Fitting a small binder to a phage tail protein

We start with a minibinder of 78 residues, in which a short opening loop leads into a helical body. It has no settled way of sitting on its target, a phage tail terminator-like protein from Brevundimonas. Every structure and binding effect we discuss is computed from modelled interfaces, and none is measured.

The target sequence is MQKVTDALLSRVGSLVLSPALPVAYPGLSFTPPAGGKYLTAEVFYNAPRWEGATSGRMDQGLLQITVVWPKGVATIQPITVADAVRSHFAKGTELFSNGRKVTVSQEPRIATPLIEDSRTLVPVTIPWVSA

The starting binder is SAIYFSDEALRLFTRLQIFIQRLRERGLSAPDVAELRRLVREAFIKAVREGSPSAETIFNYVARKSPRFDDLRDFVLQ

Predicted structure:
């Protein structure tokens, strides 16, 4: 589990945007920037299912990256960021941490923007597997 | 083999996580948020494996496992 989270969050950290956006990582303190533009990242693990008594375990889950943007800005802006995230985690991307392979198992899904009182959210959900 | 997540399943997952975050912002206690996240994740994966994830199925599971969350079914199902 730790190697999988390390691989996924390290991949988030390698995302290059112009301008760069800060990322709120799980378990770390984070102060939203004054401009209100940032990403959040969270890793969700599915309950394991044994593939049988004879073989190794398959871990699987979801990575959710949410683009946070200030209200009153054209939604194409945060959607463009979300598309960059989707491309960075395209289906079939392979990630490694200490010999553990993690594969993006399906094309990431960009959700319809959620308009809140002071901000817009664009969640991107990225399925992954690791054997 | 890995679970395949349909478009509908991924949409539901996103909706559920946002719902829980809104409850936290409205004052749901930290222990209740943690337990709710755990139960919803369990129910979601079980429902996907069984072929038909829905908010109703997930919150029926949640209410069965922890009856203090029974009221949430009305909020989610609208």
């Amino acid at each position: 589990m730790q190697k999988v989270t390390d691989a996924l969050l390290s991949r988030v950290g390698s995302l290059v945007l112009s301008p760069a956006l800060p990322v709120a990582y799980p378990g770390l303190s984070f102060t939203p920037p004054a401009g209100g533009k940032y990403l959040t990242a969270e890793v969700f693990y599915n309950a394991p299912r044994w593939e049988g008594a004879t073989s190794g375990r398959m871990d699987q889950g979801l990575l959710q990256i949410t683009v946070v943007w200030p209200k009153g800005v054209a939604t194409i802006q945060p959607i463009t960021v979300a598309d960059a995230v989707r491309s960075h985690f395209a289906k079939g991307t392979e990630l490694f941490s200490n010999g553990r392979k993690v594969t993006v198992s399906q094309e990431p899904r960009i959700a319809t923007p959620l308009i809140e009182d002071s901000r817009t959210l664009v969640p991107v959900t990225i399925p992954w597997v690791s054997a | 083999s890995a679970i395949y997540f349909s478009d509908e399943a991924l949409r539901l997952f996103t909706r559920l996580q946002i719902f829980i975050q809104r409850l936290r912002e409205r004052g749901l206690s930290a222990p209740d948020v943690a337990e709710l996240r755990r139960l919803v994740r369990e129910a979601f994966i079980k429902a996907v494996r069984e072929g038909s994830p829905s908010a109703e199925t997930i919150f029926n599971y949640v209410a069965r496992k922890s009856p203090r969350f029974d009221d949430l079914r009305d909020f989610v199902l609208q």

Each round alters the incumbent, our best design so far. Substitutions are always in the binder.

We begin with Ser1Thr/Glu25Asp, in the opening loop and first helix, where neither original residue has a contact we can assign. The predicted effect on binding is a probable wash. The variant is still unsettled, and these conservative changes apparently offer no new anchor. The starting design remains the incumbent.

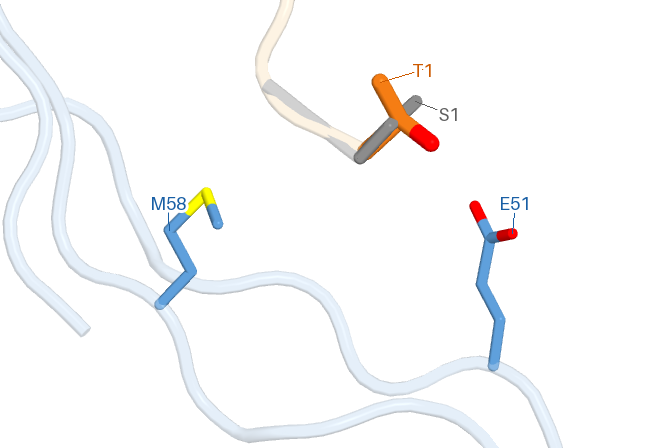
Ser1Thr near target Glu51 and Met58, with the old side chain gray, the new one orange and target residues blue. Dashes in these pictures mark polar contacts in a single prediction; the text follows the consensus of the predictions, so the two can differ.

Next comes Arg11Pro/Ile45Val, in the first and second helices, again at positions without known partners. Under this pair, predicted affinity moves downward, and we discard it. There is still no reliable placement to inspect. Proline lacks the backbone NH that a helix needs for hydrogen bonding, making it a plausible suspect, but the substitutions come together.

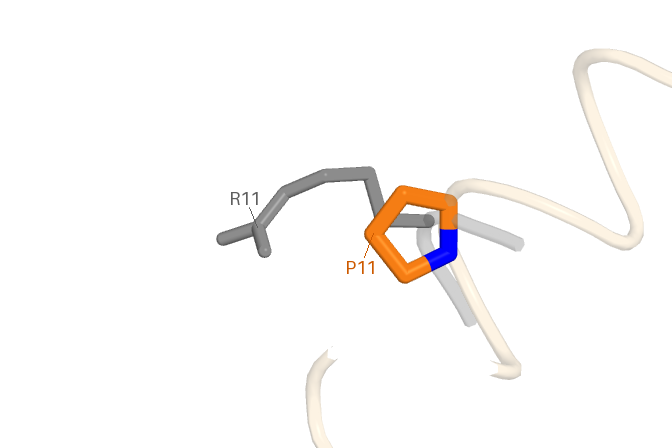
Arg11Pro, with the old binder laid onto the new pose and no target residue close enough to draw.

Ala2Ile/Tyr4Phe alters two opening-loop residues, neither with an established contact. Following this change, the binder is predicted to bind more strongly, and we have a new incumbent. It also takes up a definite position: binder Ile2 rests against target Met58 and Val129, and binder Phe4 against target Gln106. A larger hydrocarbon side chain and a ring without its hydroxyl plausibly help the loop lie against the target, though we cannot divide the credit.

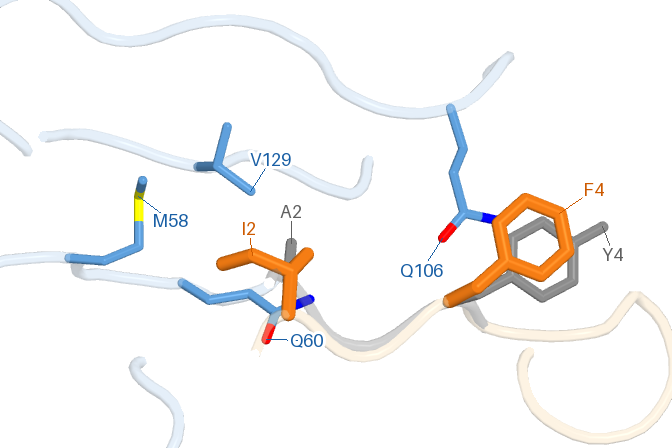
Ala2Ile/Tyr4Phe with target Met58, Gln60, Gln106 and Val129.

Now take Phe5Val. In the binder's loop, Phe5 leans on target Leu62 while its backbone hydrogen-bonds to target Gln106. The variant is predicted to bind much worse and is dropped. Its placement becomes uncertain again. Valine has the same backbone groups, so the likely trouble is that its short side chain cannot fill the ring's space and steady the loop.

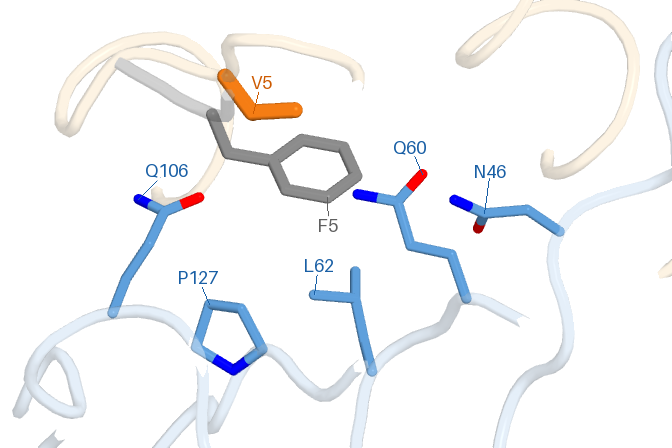
Phe5Val laid onto the earlier pose, with target Leu62, Gln106 and Pro127.

In Ile2His/Ile45Lys, one binder isoleucine touches target Met58 and Val129, and the other, in the second helix, touches target Asn46. With this pair, the binder is expected to bind less avidly. No dependable arrangement survives, and we keep the incumbent. Both changes put polar groups where hydrocarbon was packing, so either could be responsible.

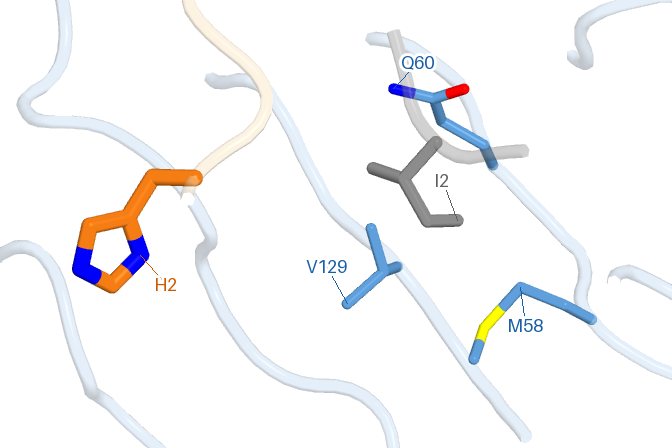
Ile2His laid onto the earlier pose, with target Met58, Gln60 and Val129.

Phe5Leu/Arg49Gln replaces the ring beside target Leu62 and a second-helix arginine of the binder that has no lasting partner. With both present, the binder's hold is expected to loosen greatly, so neither stays. The model cannot place this variant with confidence. Given the valine result, losing the ring is the likelier cause, although the glutamine is not tested alone.

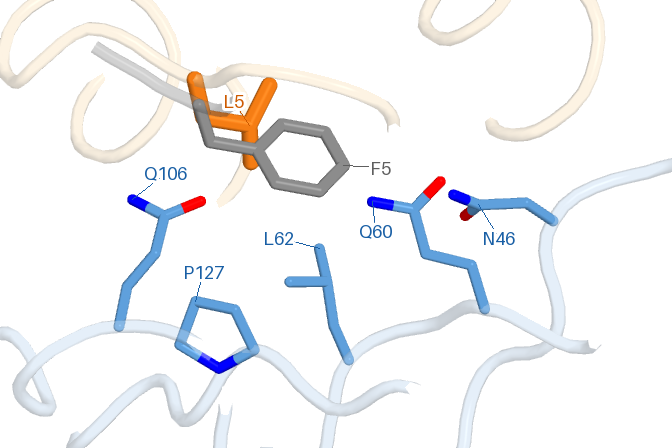
Phe5Leu laid onto the earlier pose, with target Leu62, Gln106 and Pro127.

Ile2Ser/Phe4Thr changes the loop residues that meet target Met58, Val129 and Gln106. The prediction is a probable impairment, and the incumbent stands. The binder again has no definite seat. Small hydroxyl-bearing side chains cover less surface and favor water, which suggests that this loop needs nonpolar bulk at one or both positions.

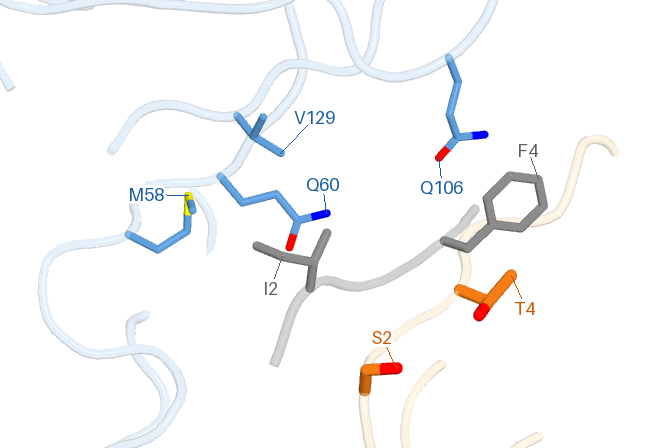
Ile2Ser/Phe4Thr laid onto the earlier pose, with target Met58, Gln106 and Val129.

Phe5Leu/Gln17Lys takes in the ring on target Leu62 and a first-helix glutamine lying against target Phe44. Under these substitutions, computed affinity falls steeply, and we set them aside. The binding arrangement is lost. Lysine may contribute, but every variant lacking binder Phe5 fares very poorly, suggesting that an aliphatic side chain cannot stand in for that ring.

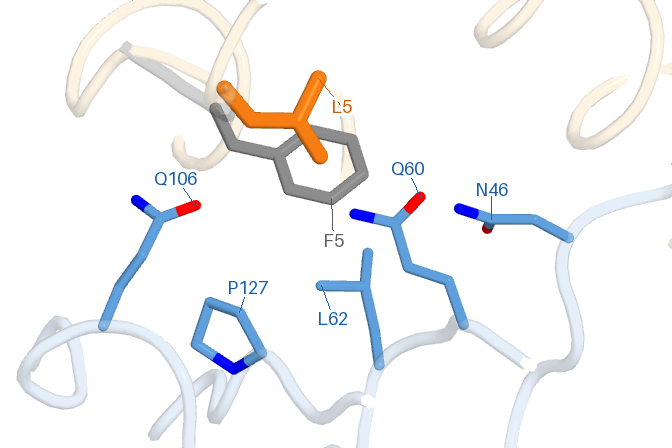
Phe5Leu, from the pairing with Gln17Lys, laid onto the earlier pose near target Leu62 and Gln106.

We turn to Glu25Arg/Arg37Lys. Binder Glu25, in the first helix, forms a salt bridge with target Arg119 but lies near the similarly charged target Glu116. Binder Arg37, in the second helix, pairs with target Glu42. Following the changes, the binder is predicted to bind more strongly and becomes the incumbent. Its Lys37 keeps the bridge to Glu42. Its Arg25 removes the repulsion with Glu116, but gives up a bridge and puts positive charge near Arg119. That trade does not clearly explain the gain.

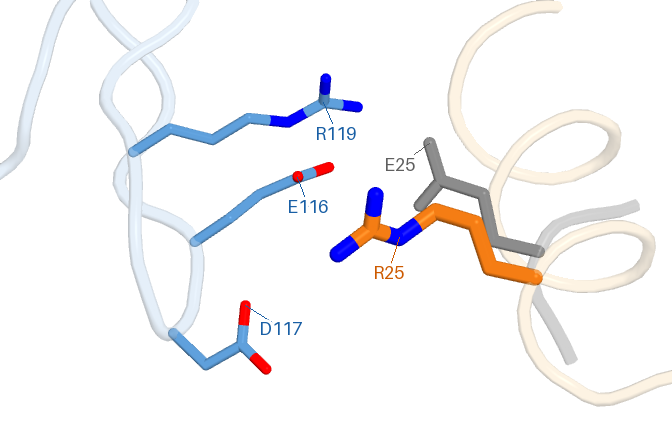
Glu25Arg with target Glu116, Asp117 and Arg119.

Thr14Ala concerns a first-helix residue that touches target Pro123 and hydrogen-bonds to target Thr125. This variant is predicted to bind better, and we carry it forward. Alanine loses the hydrogen bond but stays against Pro123. Elsewhere, binder Phe5 now reaches target Pro127, binder Leu10 reaches target Thr125, and binder Arg11 reaches target Ala111. A small, helix-friendly residue seems to let the surfaces fit together more closely, outweighing the lost bond.

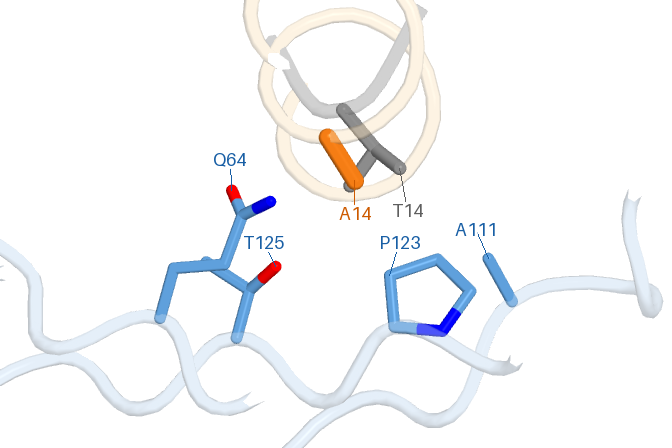
Thr14Ala with target Gln64, Ala111, Pro123 and Thr125.

One helical turn along is Ile18Thr, where the isoleucine nestles among target Leu114, Leu121 and Pro123. With threonine, the binder is predicted to bind less avidly, so isoleucine stays. Threonine still meets both leucines but loses the proline, while binder Arg41 picks up target Phe44. A smaller, polar side chain is presumably a poor match for this oily patch.

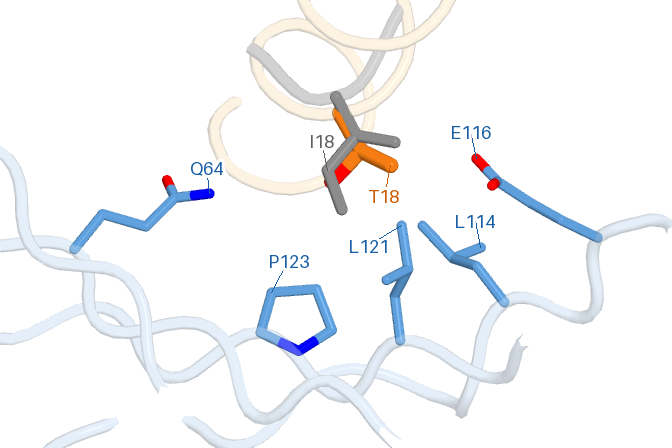
Ile18Thr with target Leu114, Leu121 and Pro123.

Phe13Leu replaces a first-helix ring that spans target Phe44 and Leu62. With leucine present, the predicted hold loosens sharply, and we retain the ring. Leucine only grazes Leu62 and misses Phe44. Binder Gln17 also loses target Gln64, though binder Arg41 gains contact with Phe44. Being hydrophobic is apparently insufficient here without the reach and flat face of phenylalanine.

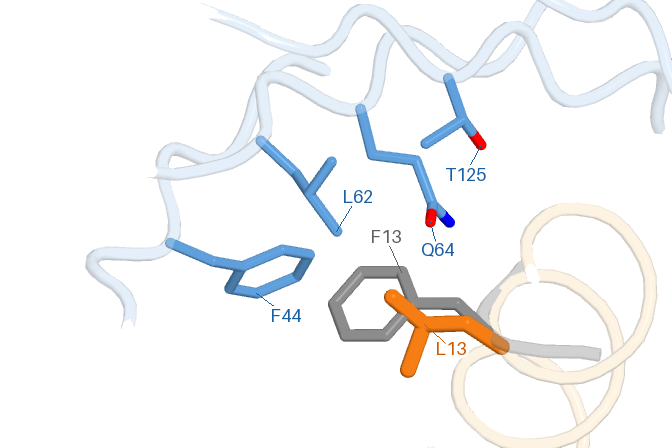
Phe13Leu with target Phe44, Leu62, Gln64 and Thr125.

Arg41His changes a second-helix residue that only brushes target Phe44 and Tyr45. The model calls it a probable improvement, and a large one, giving us a new incumbent. Histidine settles against both rings and hydrogen-bonds to target Asn46. Binder Ser1 gains a backbone hydrogen bond to target Gln60, and binder Arg49 bonds to the backbone of target Ala47, while binder Leu10 and Gln17 slip from target Thr125 and Gln64, respectively. A compact ring with polar nitrogens plausibly suits this aromatic and polar surface better than a long, flexible arginine.

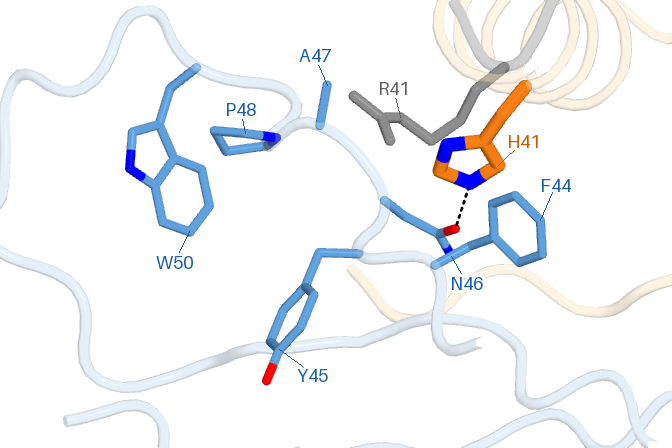
Arg41His with target Phe44, Tyr45, Asn46 and Ala47.

With Phe13Arg we revisit the binder ring between target Phe44 and Leu62. Under this substitution, predicted affinity drops a long way, and the incumbent is unchanged. The variant has no trustworthy placement. Arginine is long enough but brings charge to a nonpolar site. Together with the leucine result, this suggests that both shape and hydrophobicity matter.

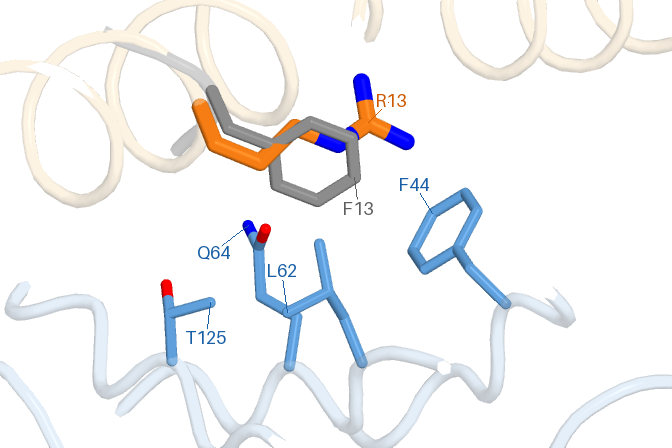
Phe13Arg laid onto the earlier pose, with target Phe44 and Leu62.

Leu10Val shortens a first-helix side chain touching target Arg109 and Pro127. Following it, the binder is predicted to bind about as strongly as before, and we keep leucine. Valine holds on to Arg109 and exchanges Pro127 for target Thr125. Binder Asp7 and Arg11 stop packing against Arg109, but Arg11 also escapes its like charge, and the backbone of binder Phe5 gains a hydrogen bond to it. The gains and losses seem to cancel.

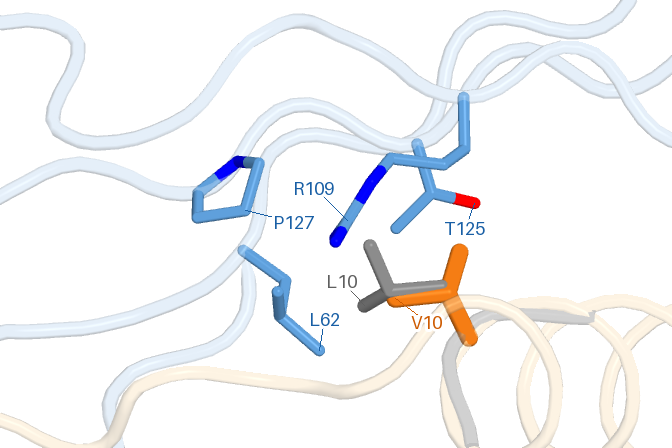
Leu10Val with target Leu62, Arg109, Thr125 and Pro127.

Consider Ile18Leu/Arg25Glu. In the current model, binder Ile18 touches target Leu114 and Pro123, while binder Arg25 bridges to target Glu116 and sits near target Arg119. The variant is computed to bind about equally well and is not adopted. Leucine covers the same patch plus target Leu121, preserving the nonpolar bulk that threonine lacked. Glutamate swaps partners, attracting Arg119 and repelling Glu116. Either charge thus finds one favorable and one unfavorable neighbor, although the paired changes could mask each other.

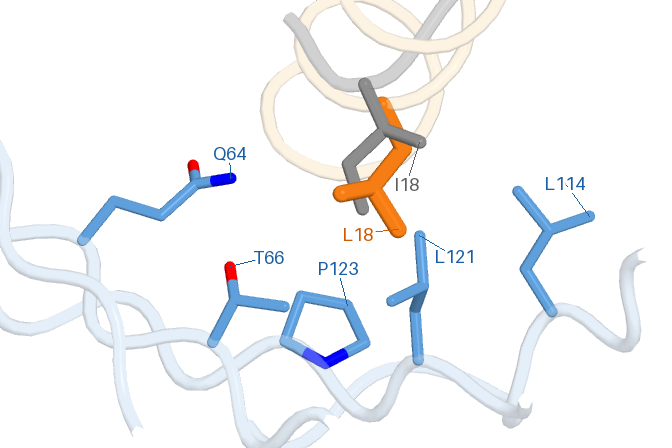
Ile18Leu with target Leu114, Leu121 and Pro123.

Ile45Val, on its own, trims the second-helix residue resting on target Asn46. With it, the binder is expected to bind much as before, so the incumbent stays. Valine keeps that contact, binder Ile3 also meets Asn46, and binder Arg49 is no longer close to the like charge of the target's own Arg49. The extra methyl group seems dispensable, which adds to our suspicion of proline in the earlier pairing.

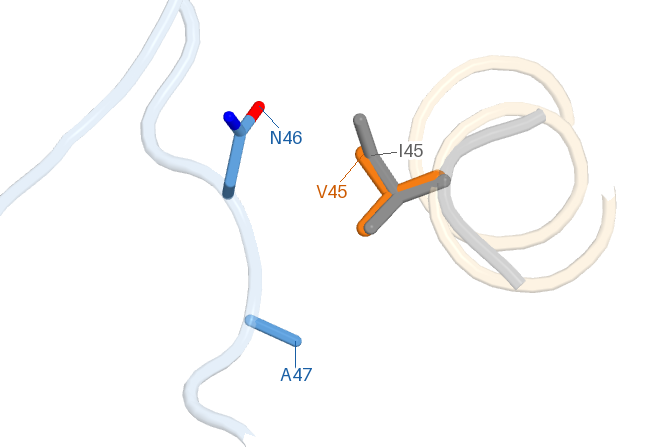
Ile45Val with target Asn46 and Ala47.

Phe19Arg alters a first-helix residue with no persistent target contact. Provided arginine is present, the hold is expected to tighten, and we adopt it. Arginine has no steady partner either, so the contacts do not explain the gain. Replacing a possibly exposed hydrophobic ring with a helix-friendly charged residue might help the binder itself, but that is conjecture.

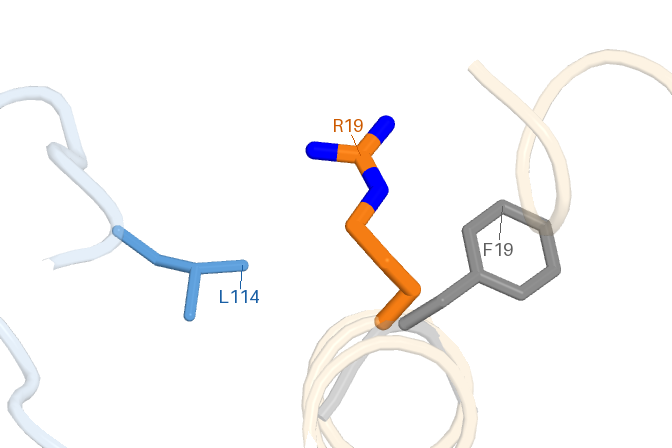
Phe19Arg with target Leu114.

This is our best design overall, carrying Ala2Ile/Tyr4Phe/Thr14Ala/Phe19Arg/Glu25Arg/Arg37Lys/Arg41His. It has a well-defined modelled interface and is predicted to bind far better than the start.

Its sequence is SIIFFSDEALRLFARLQIRIQRLRRRGLSAPDVAELKRLVHEAFIKAVREGSPSAETIFNYVARKSPRFDDLRDFVLQ

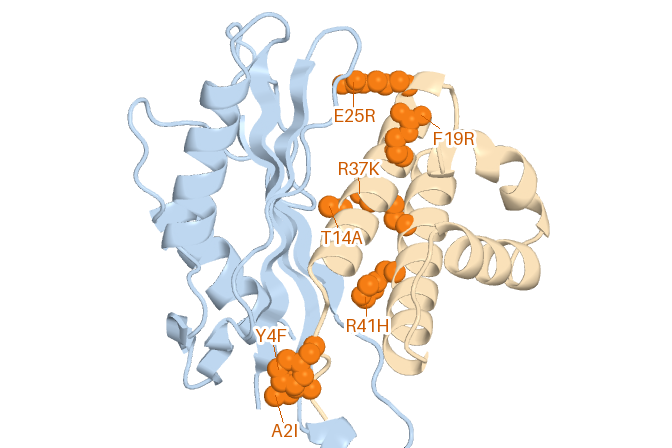
The whole final complex, with the target pale blue, the binder pale orange and side chains that differ from the start as orange spheres.

So what does this target want? The predictions favor a binder loop with nonpolar bulk: Ile2 on target Met58 and Val129, Phe4 on target Gln106, and especially Phe5 among target Leu62, Gln106 and Pro127. Backbone hydrogen bonds to target Gln60 and Gln106 complete that attachment.

Along the binder's first helix, they favor phenylalanine at 13 against target Phe44 and Leu62, a small alanine at 14 against target Pro123, and isoleucine, or probably leucine, at 18 in the patch around target Leu114. In the second helix, they strongly favor histidine at 41, which packs against target Phe44 and Tyr45 and bonds to target Asn46. Binder positions 10 and 45 tolerate valine. The favored design also keeps a positive charge at 37 facing target Glu42 and has arginine at 19, while the charge at 25 appears negotiable.

The predictions argue against giving up the rings at binder positions 5 and 13, putting a small polar residue at 18 and, less certainly, making positions 2 and 4 polar or placing proline in the first helix. On this surface of strands and their neighboring loops, they favor side chains that fit closely, even at the price of a hydrogen bond.